Mutations in a nanobody modelled against a bacterial DUF3108 protein

The target was a bacterial protein containing a DUF3108 domain, and the sequence used may represent only one domain of it. The site was a largely hydrophobic surface of strands and adjoining loops.

Target sequence: MNFFGTVILKVIGKEKIAGREGFVCQLFQPDEEDKMIAEWIIDPDLALPLRIKIFGDNELQVQIELVKYMQY

Starting nanobody (VHH) sequence: QVQLVESGGGLVQAGGSLRLSCAASGSIFSISILGWYRQAPGKQRELVAAIAPDGSTTYADSVKGRFTISRDNAKNTVYLQMNSLKPGDTAVYYCNLIYPSPSRLDLYWGQGTQVTVSS

Predicted complex (target, then binder):
Amino acid sequence: MNFFGTVILKVIGKEKIAGREGFVCQLFQPDEEDKMIAEWIIDPDLALPLRIKIFGDNELQVQIELVKYMQY
Amino acid sequence: QVQLVESGGGLVQAGGSLRLSCAASGSIFSISILGWYRQAPGKQRELVAAIAPDGSTTYADSVKGRFTISRDNAKNTVYLQMNSLKPGDTAVYYCNLIYPSPSRLDLYWGQGTQVTVSS
């Protein structure tokens, strides 16, 4: 038995942030598919999020965004 | 947990074609981002192609028009069709699965399959 529910992941397109392209991934509760709980922009080259948004009660609570990525 | 097993690598002449396959275990394949990466000796690993659950794709510039990524969710398998191969495509090719969750990014890697393109 899984005590933790799964989320529903929808990929809705691609977006560029700081010169890098990522997949826009929206996450929803399984039983409330019209209520988004998070949005990630995932750069598959880095395997890292370029932006994370977290929502509570349909309001943006947290946003973290990559400002600059440099490879030496 | 997810295990990824690549197959289809080998030796091929320049101009030839290969199709790589990567079979995944587990239940999250159809909702995950799948990718192919490659690493040649002495070089950094690089993204070759990625495909999202909605079917959208991204390709490295060096392979656009020659390589095609695809997925079969019924078989939990992602493919890389490689056409017009060049010696510069010689590398170990790795399959990767990315699953974002509200709290973390889960990453899974295969063991790799060698592709060698002779001139």

Positions were numbered sequentially along each chain, not by an antibody scheme. The site included target V11, F23, W40 and I42 on strands and P44 in a loop, and the binder met it with all three CDRs and part of its framework. All structures and effects on binding were computed, not measured. Each candidate was compared with the parent sequence, the best design up to that point, and mutations were always in the binder.

The first candidate changed L to F at position 105 in CDR3, where leucine lay against target W40, I42 and L48. Predicted binding was weaker, and the mutation was dropped. The complex could not be modelled with confidence, so there were no reliable contacts to explain the result.

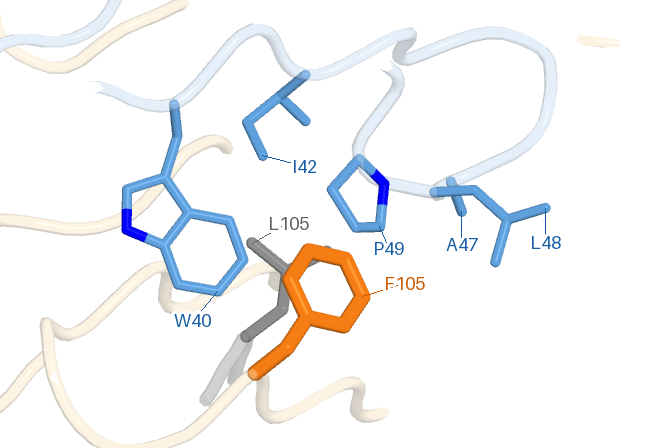
L to F at position 105 near target W40, I42 and L48, with the old side chain gray, the new one orange and target residues blue. Each close-up shows one of several predicted models, with close polar atoms joined by dashes; the text follows the consensus of the predictions, so the two can differ.

The next candidate combined A to F at position 52 in CDR2 with P to L at position 100 and R to S at position 104 in CDR3. The alanine had touched target V11 and F23, the proline had touched L9, W40 and I42, and the arginine had only grazed W40. Predicted binding was stronger, and this became the parent sequence. Binder F52 additionally reached target C25, binder L100 added L27, and binder D54 gained a hydrogen bond to the backbone of target V11. Position 104 stayed peripheral. Larger nonpolar side chains may have covered the strands better, although no single mutation could be credited.

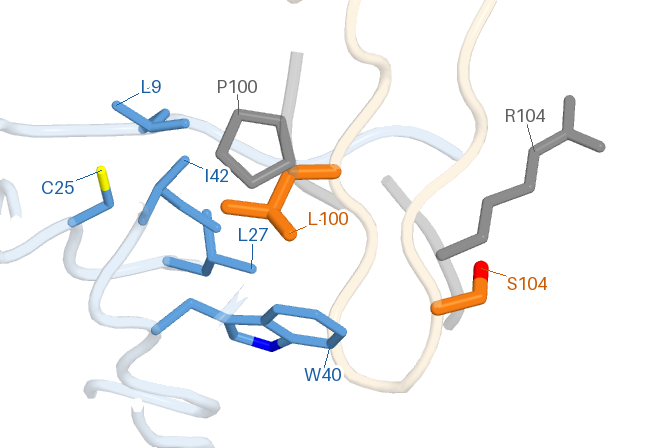
P to L at position 100 and R to S at position 104, with target L9, L27, W40 and I42.

At position 102 in CDR3, P was changed to E. The proline had contacted target V7 and I37, with a backbone hydrogen bond to W40. Predicted binding was essentially unchanged, and the parent sequence was kept. Glutamate retained only the I37 contact, suggesting that the others contributed little.

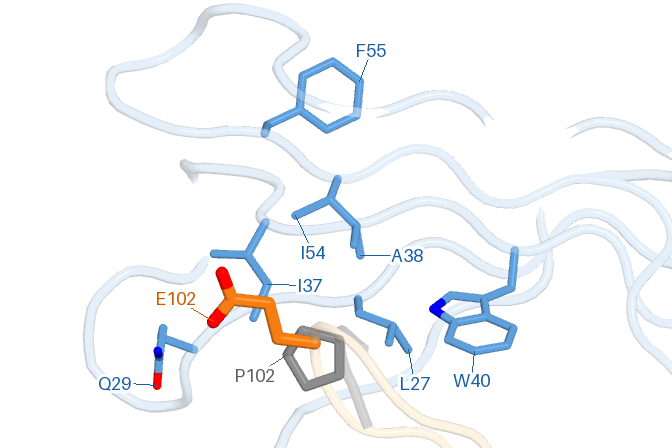
P to E at position 102, with target I37, A38 and W40.

The mutation of L to F at position 105 was then repeated in the current parent sequence, where leucine touched target W40 and P49. It gave stronger predicted binding and was carried forward. The ring contacted target W40, I42, L48 and P49, plausibly filling this hydrophobic patch more completely, while binder P102 lost its V7 contact and its hydrogen bond. The contrast with the first candidate suggested that the benefit depended on one or more of the mutations adopted in between.

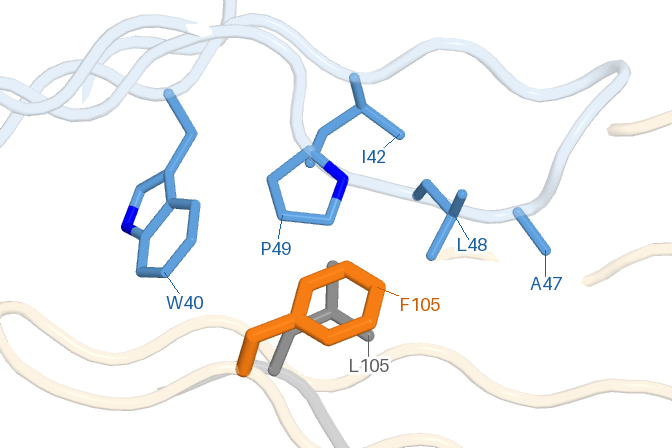
L to F at position 105, with target W40, I42, L48 and P49.

Another candidate joined I to T at position 31 in CDR1 with D to E at position 54 and T to Y at position 58 in CDR2. The isoleucine had brushed target T6 and V7, the aspartate had touched V11 and hydrogen bonded to its backbone, and the threonine had rested on F23 and P44. Predicted binding was much weaker, and none was retained. Binder T31 remained marginal, E54 kept the hydrogen bond, and Y58 exchanged target P44 for K14. Binder I33 and S56 lost target I42 and V11, respectively. The bulkier CDR2 residues may have shifted the binder, but the mutations were not separated.

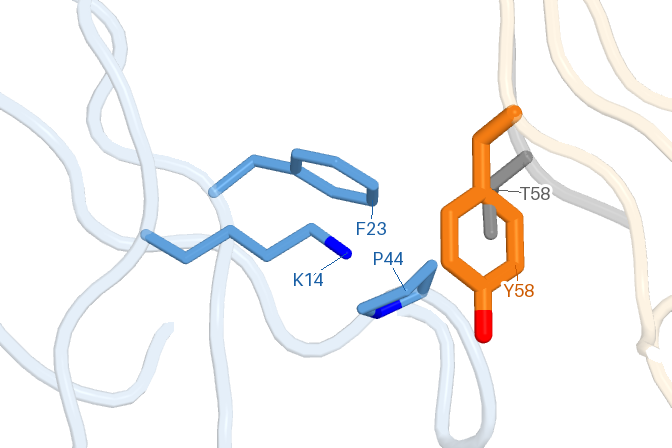
T to Y at position 58, with target K14, F23 and P44.

L was changed to V at position 100, where leucine now packed against target W40 and I42. This weakened predicted binding and was discarded. Valine kept only W40, probably because it was too short to reach across the hydrophobic surface.

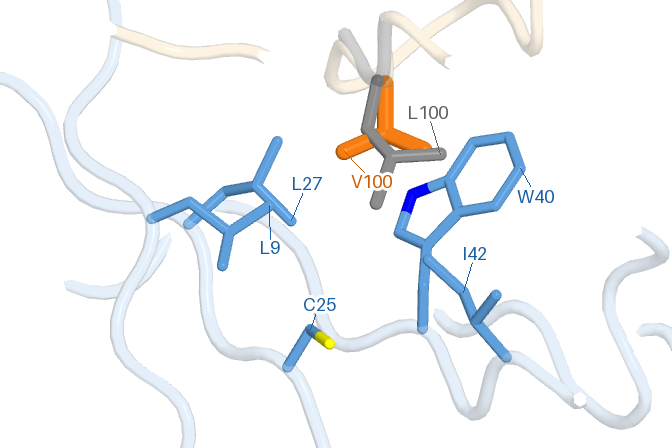
L to V at position 100, with target W40, I42 and neighbouring residues.

Position 58, whose threonine touched target F23 and P44, was next changed from T to L. The candidate was set aside with weaker predicted binding. Leucine met the same residues, while binder I33 lost target I42. As with tyrosine, extra bulk here may have disturbed packing elsewhere.

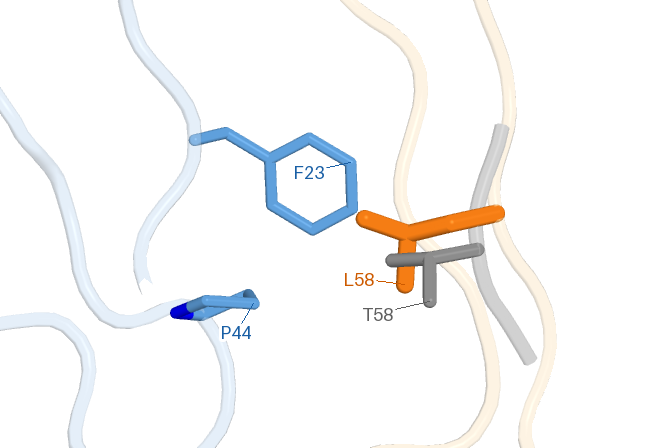
T to L at position 58, with target F23 and P44.

The mutation of F to E at position 105 replaced the ring lying on target W40, I42, L48 and P49. Binding was predicted to be weaker, so phenylalanine stayed. Glutamate touched only W40, consistent with a carboxylate being poorly suited to a nonpolar patch.

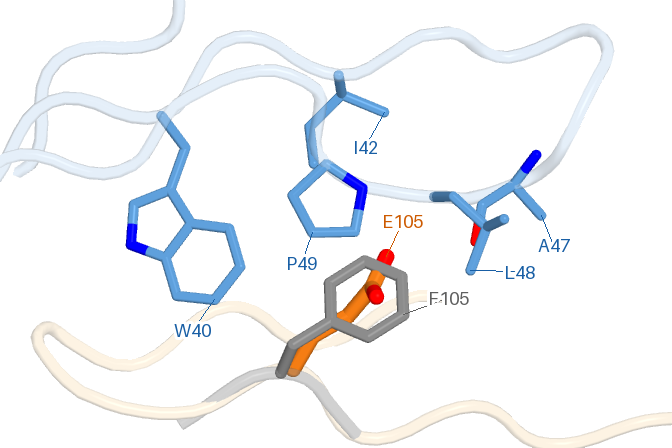
F to E at position 105, with target W40, I42, L48 and P49.

In CDR2, S was changed to T at position 56, where serine contacted target V11. Stronger predicted binding made this the new parent sequence. Threonine kept V11 and also reached F23, so its added methyl group probably extended the nonpolar packing.

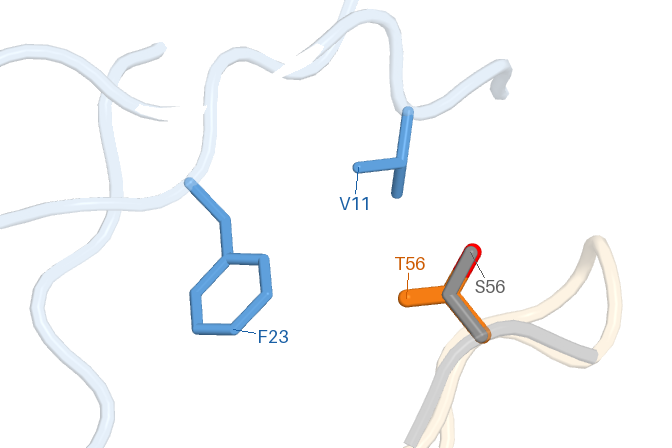
S to T at position 56, with target V11 and F23.

A further candidate changed L to K at position 100, which in this parent sequence touched target L9, W40 and I42. Predicted binding was far weaker, and leucine was retained. No dependable binding arrangement emerged. A likely cause was the cost of burying a charge among hydrophobic side chains.

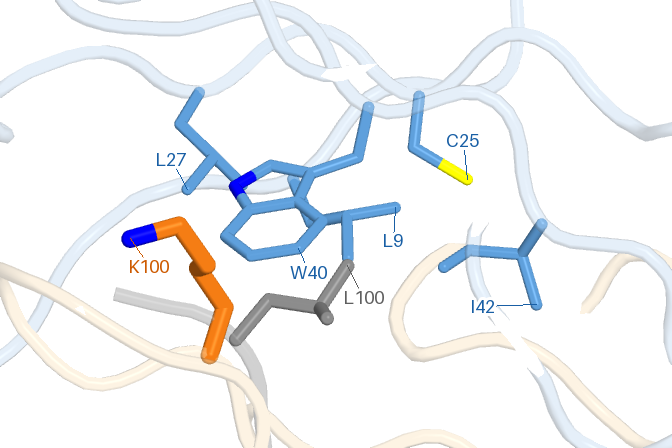
L to K at position 100, with the variant laid onto the earlier design's pose near target L9, W40 and I42.

P was changed to I at position 102, where proline now touched target F3 and I37. There was no appreciable change in predicted binding, and the mutation was not adopted. Like glutamate, isoleucine contacted only I37, suggesting little preference for side-chain chemistry here.

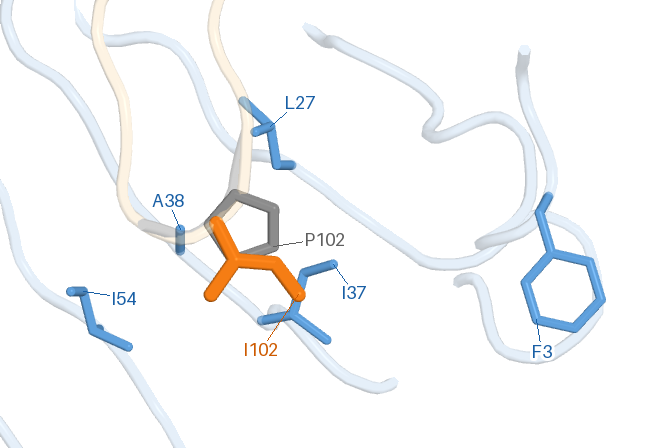
P to I at position 102, with target F3 and I37.

At position 53 in CDR2, P was changed to V. The proline had packed against target L9. Predicted binding became much weaker, and the parent sequence stood. Valine still touched L9, and elsewhere binder I33 lost target I42 while binder T58 gained P44. These small shifts hardly explained the result, but proline's constrained backbone may have held the loop in shape.

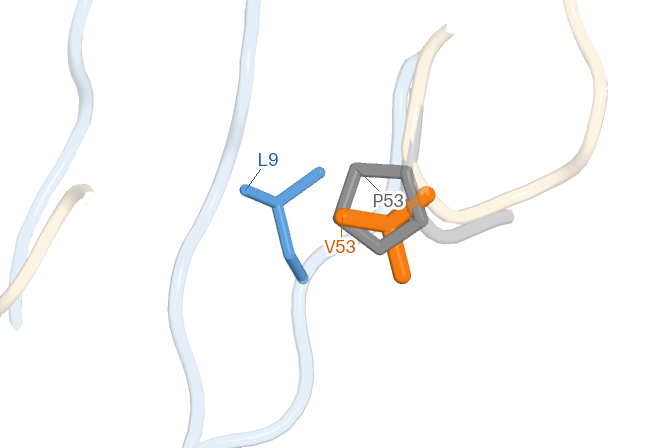
P to V at position 53, with target L9.

The neighbouring mutation, D to I at position 54, replaced the residue that touched target V11 and hydrogen bonded to its backbone. It was rejected with far weaker predicted binding. The model could not place the binder confidently. An isoleucine side chain cannot form hydrogen bonds, so a polar anchor may have been lost.

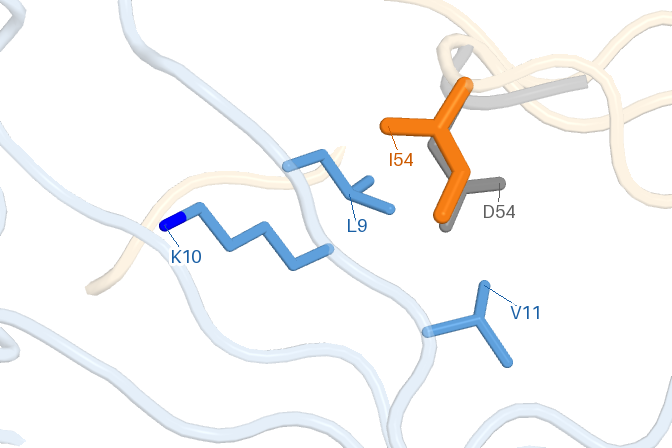
D to I at position 54, with the variant laid onto the earlier design's pose near target L9, K10 and V11.

S was changed to I at position 103 in CDR3, where serine only skimmed target I54. Predicted binding stayed about level, and serine was kept. Isoleucine made similarly slight contact, probably lying too far out to add useful packing.

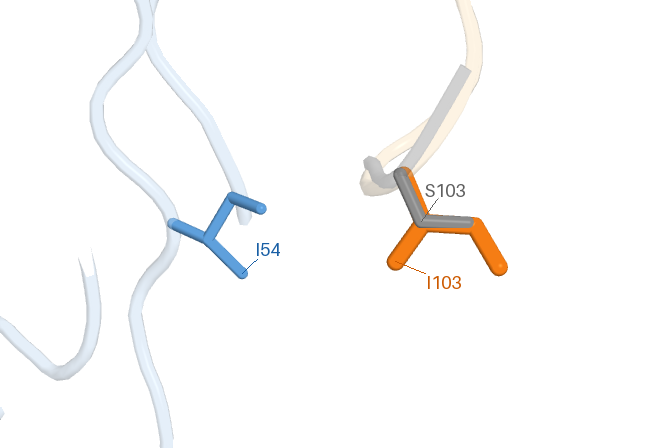
S to I at position 103, with target I54.

One candidate combined A to P at position 50 in CDR2, P to A at position 53 and F to L at position 105. The original residues had, respectively, grazed target P44, touched L9, and covered W40, I42, L48 and P49. Much weaker binding was predicted, and all were discarded. Binder P50 packed against target P44, but A53 nearly lost L9, and L105 kept only W40 and P49. Earlier single mutations made positions 53 and 105 plausible contributors, while the effect of position 50 remained unknown.

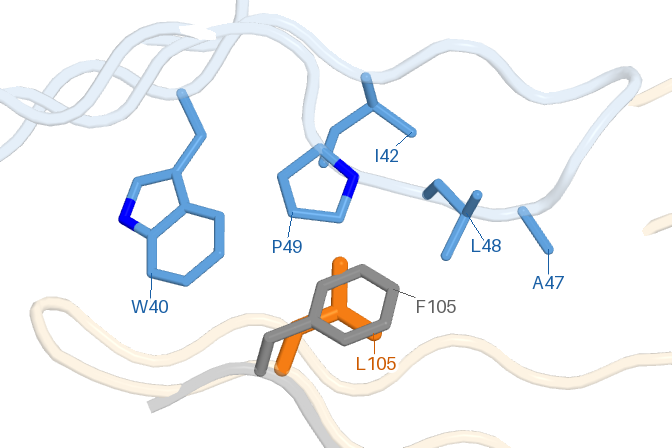
F to L at position 105, with target W40, I42, L48 and P49.

At position 101 in CDR3, S was changed to T. The serine had formed a backbone hydrogen bond with target W40. The effect on predicted binding was negligible, and the parent sequence was retained. The bond persisted, as expected if it depended little on the side chain.

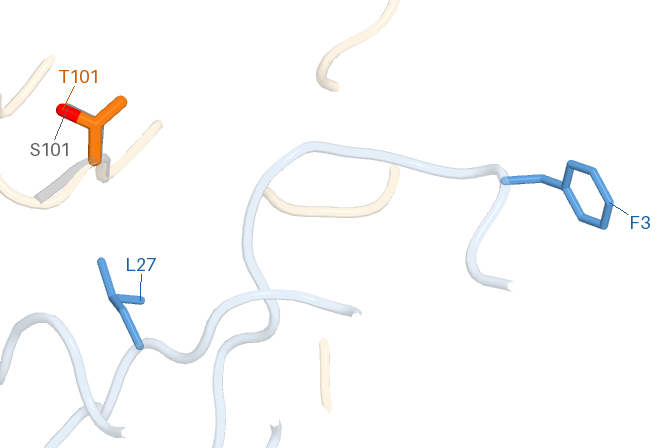
S to T at position 101, with target F3 and L27.

P was also changed to A at position 102, replacing the proline against target F3 and I37. Predicted binding was comparable, and proline stayed. Alanine kept I37 alone, again suggesting a permissive position.

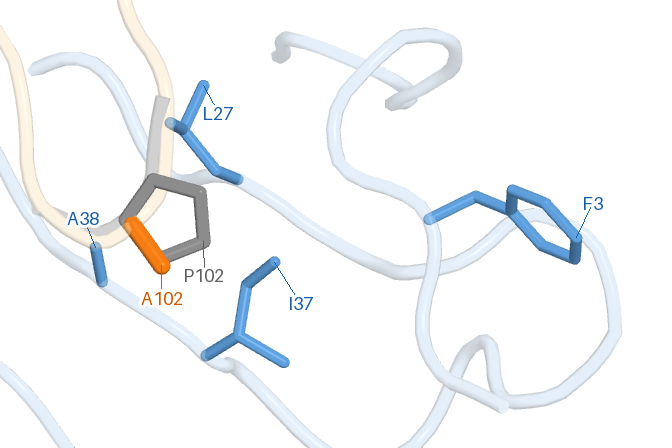
P to A at position 102, with target F3 and I37.

The best design carried A to F at position 52, S to T at position 56, P to L at position 100, R to S at position 104 and L to F at position 105. Its predicted binding was far stronger than that of the starting nanobody, with moderate confidence in the modelled interface.

Final sequence: QVQLVESGGGLVQAGGSLRLSCAASGSIFSISILGWYRQAPGKQRELVAAIFPDGTTTYADSVKGRFTISRDNAKNTVYLQMNSLKPGDTAVYYCNLIYLSPSSFDLYWGQGTQVTVSS

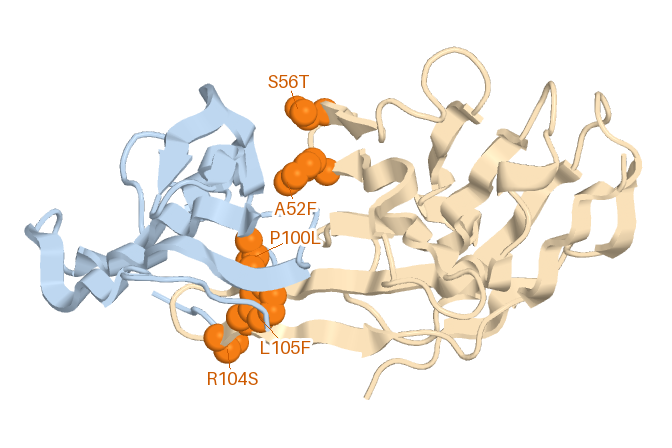
The whole final complex, with the target pale blue, the binder pale orange and side chains that differ from the start as orange spheres.

Overall, the predictions favored a binder that covered the target's hydrophobic strands with closely fitting nonpolar groups. In CDR3, they favored leucine at position 100 against target L9, W40 and I42, and phenylalanine at position 105 against W40, I42, L48 and P49, although that ring helped only after positions 52, 100 and 104 had changed. In CDR2, they favored proline at position 53, aspartate at position 54 bonding to the target V11 backbone, and threonine at positions 56 and 58 beside target F23. Phenylalanine at position 52 covered target V11, F23 and C25 but was never tested alone. Binder positions 101 to 103 tolerated the substitutions tried, without gain. The changes to avoid, according to the predictions, were charged or smaller side chains at positions 100 and 105, added bulk at position 58, and loss of the proline at position 53 or the hydrogen-bonding group at position 54.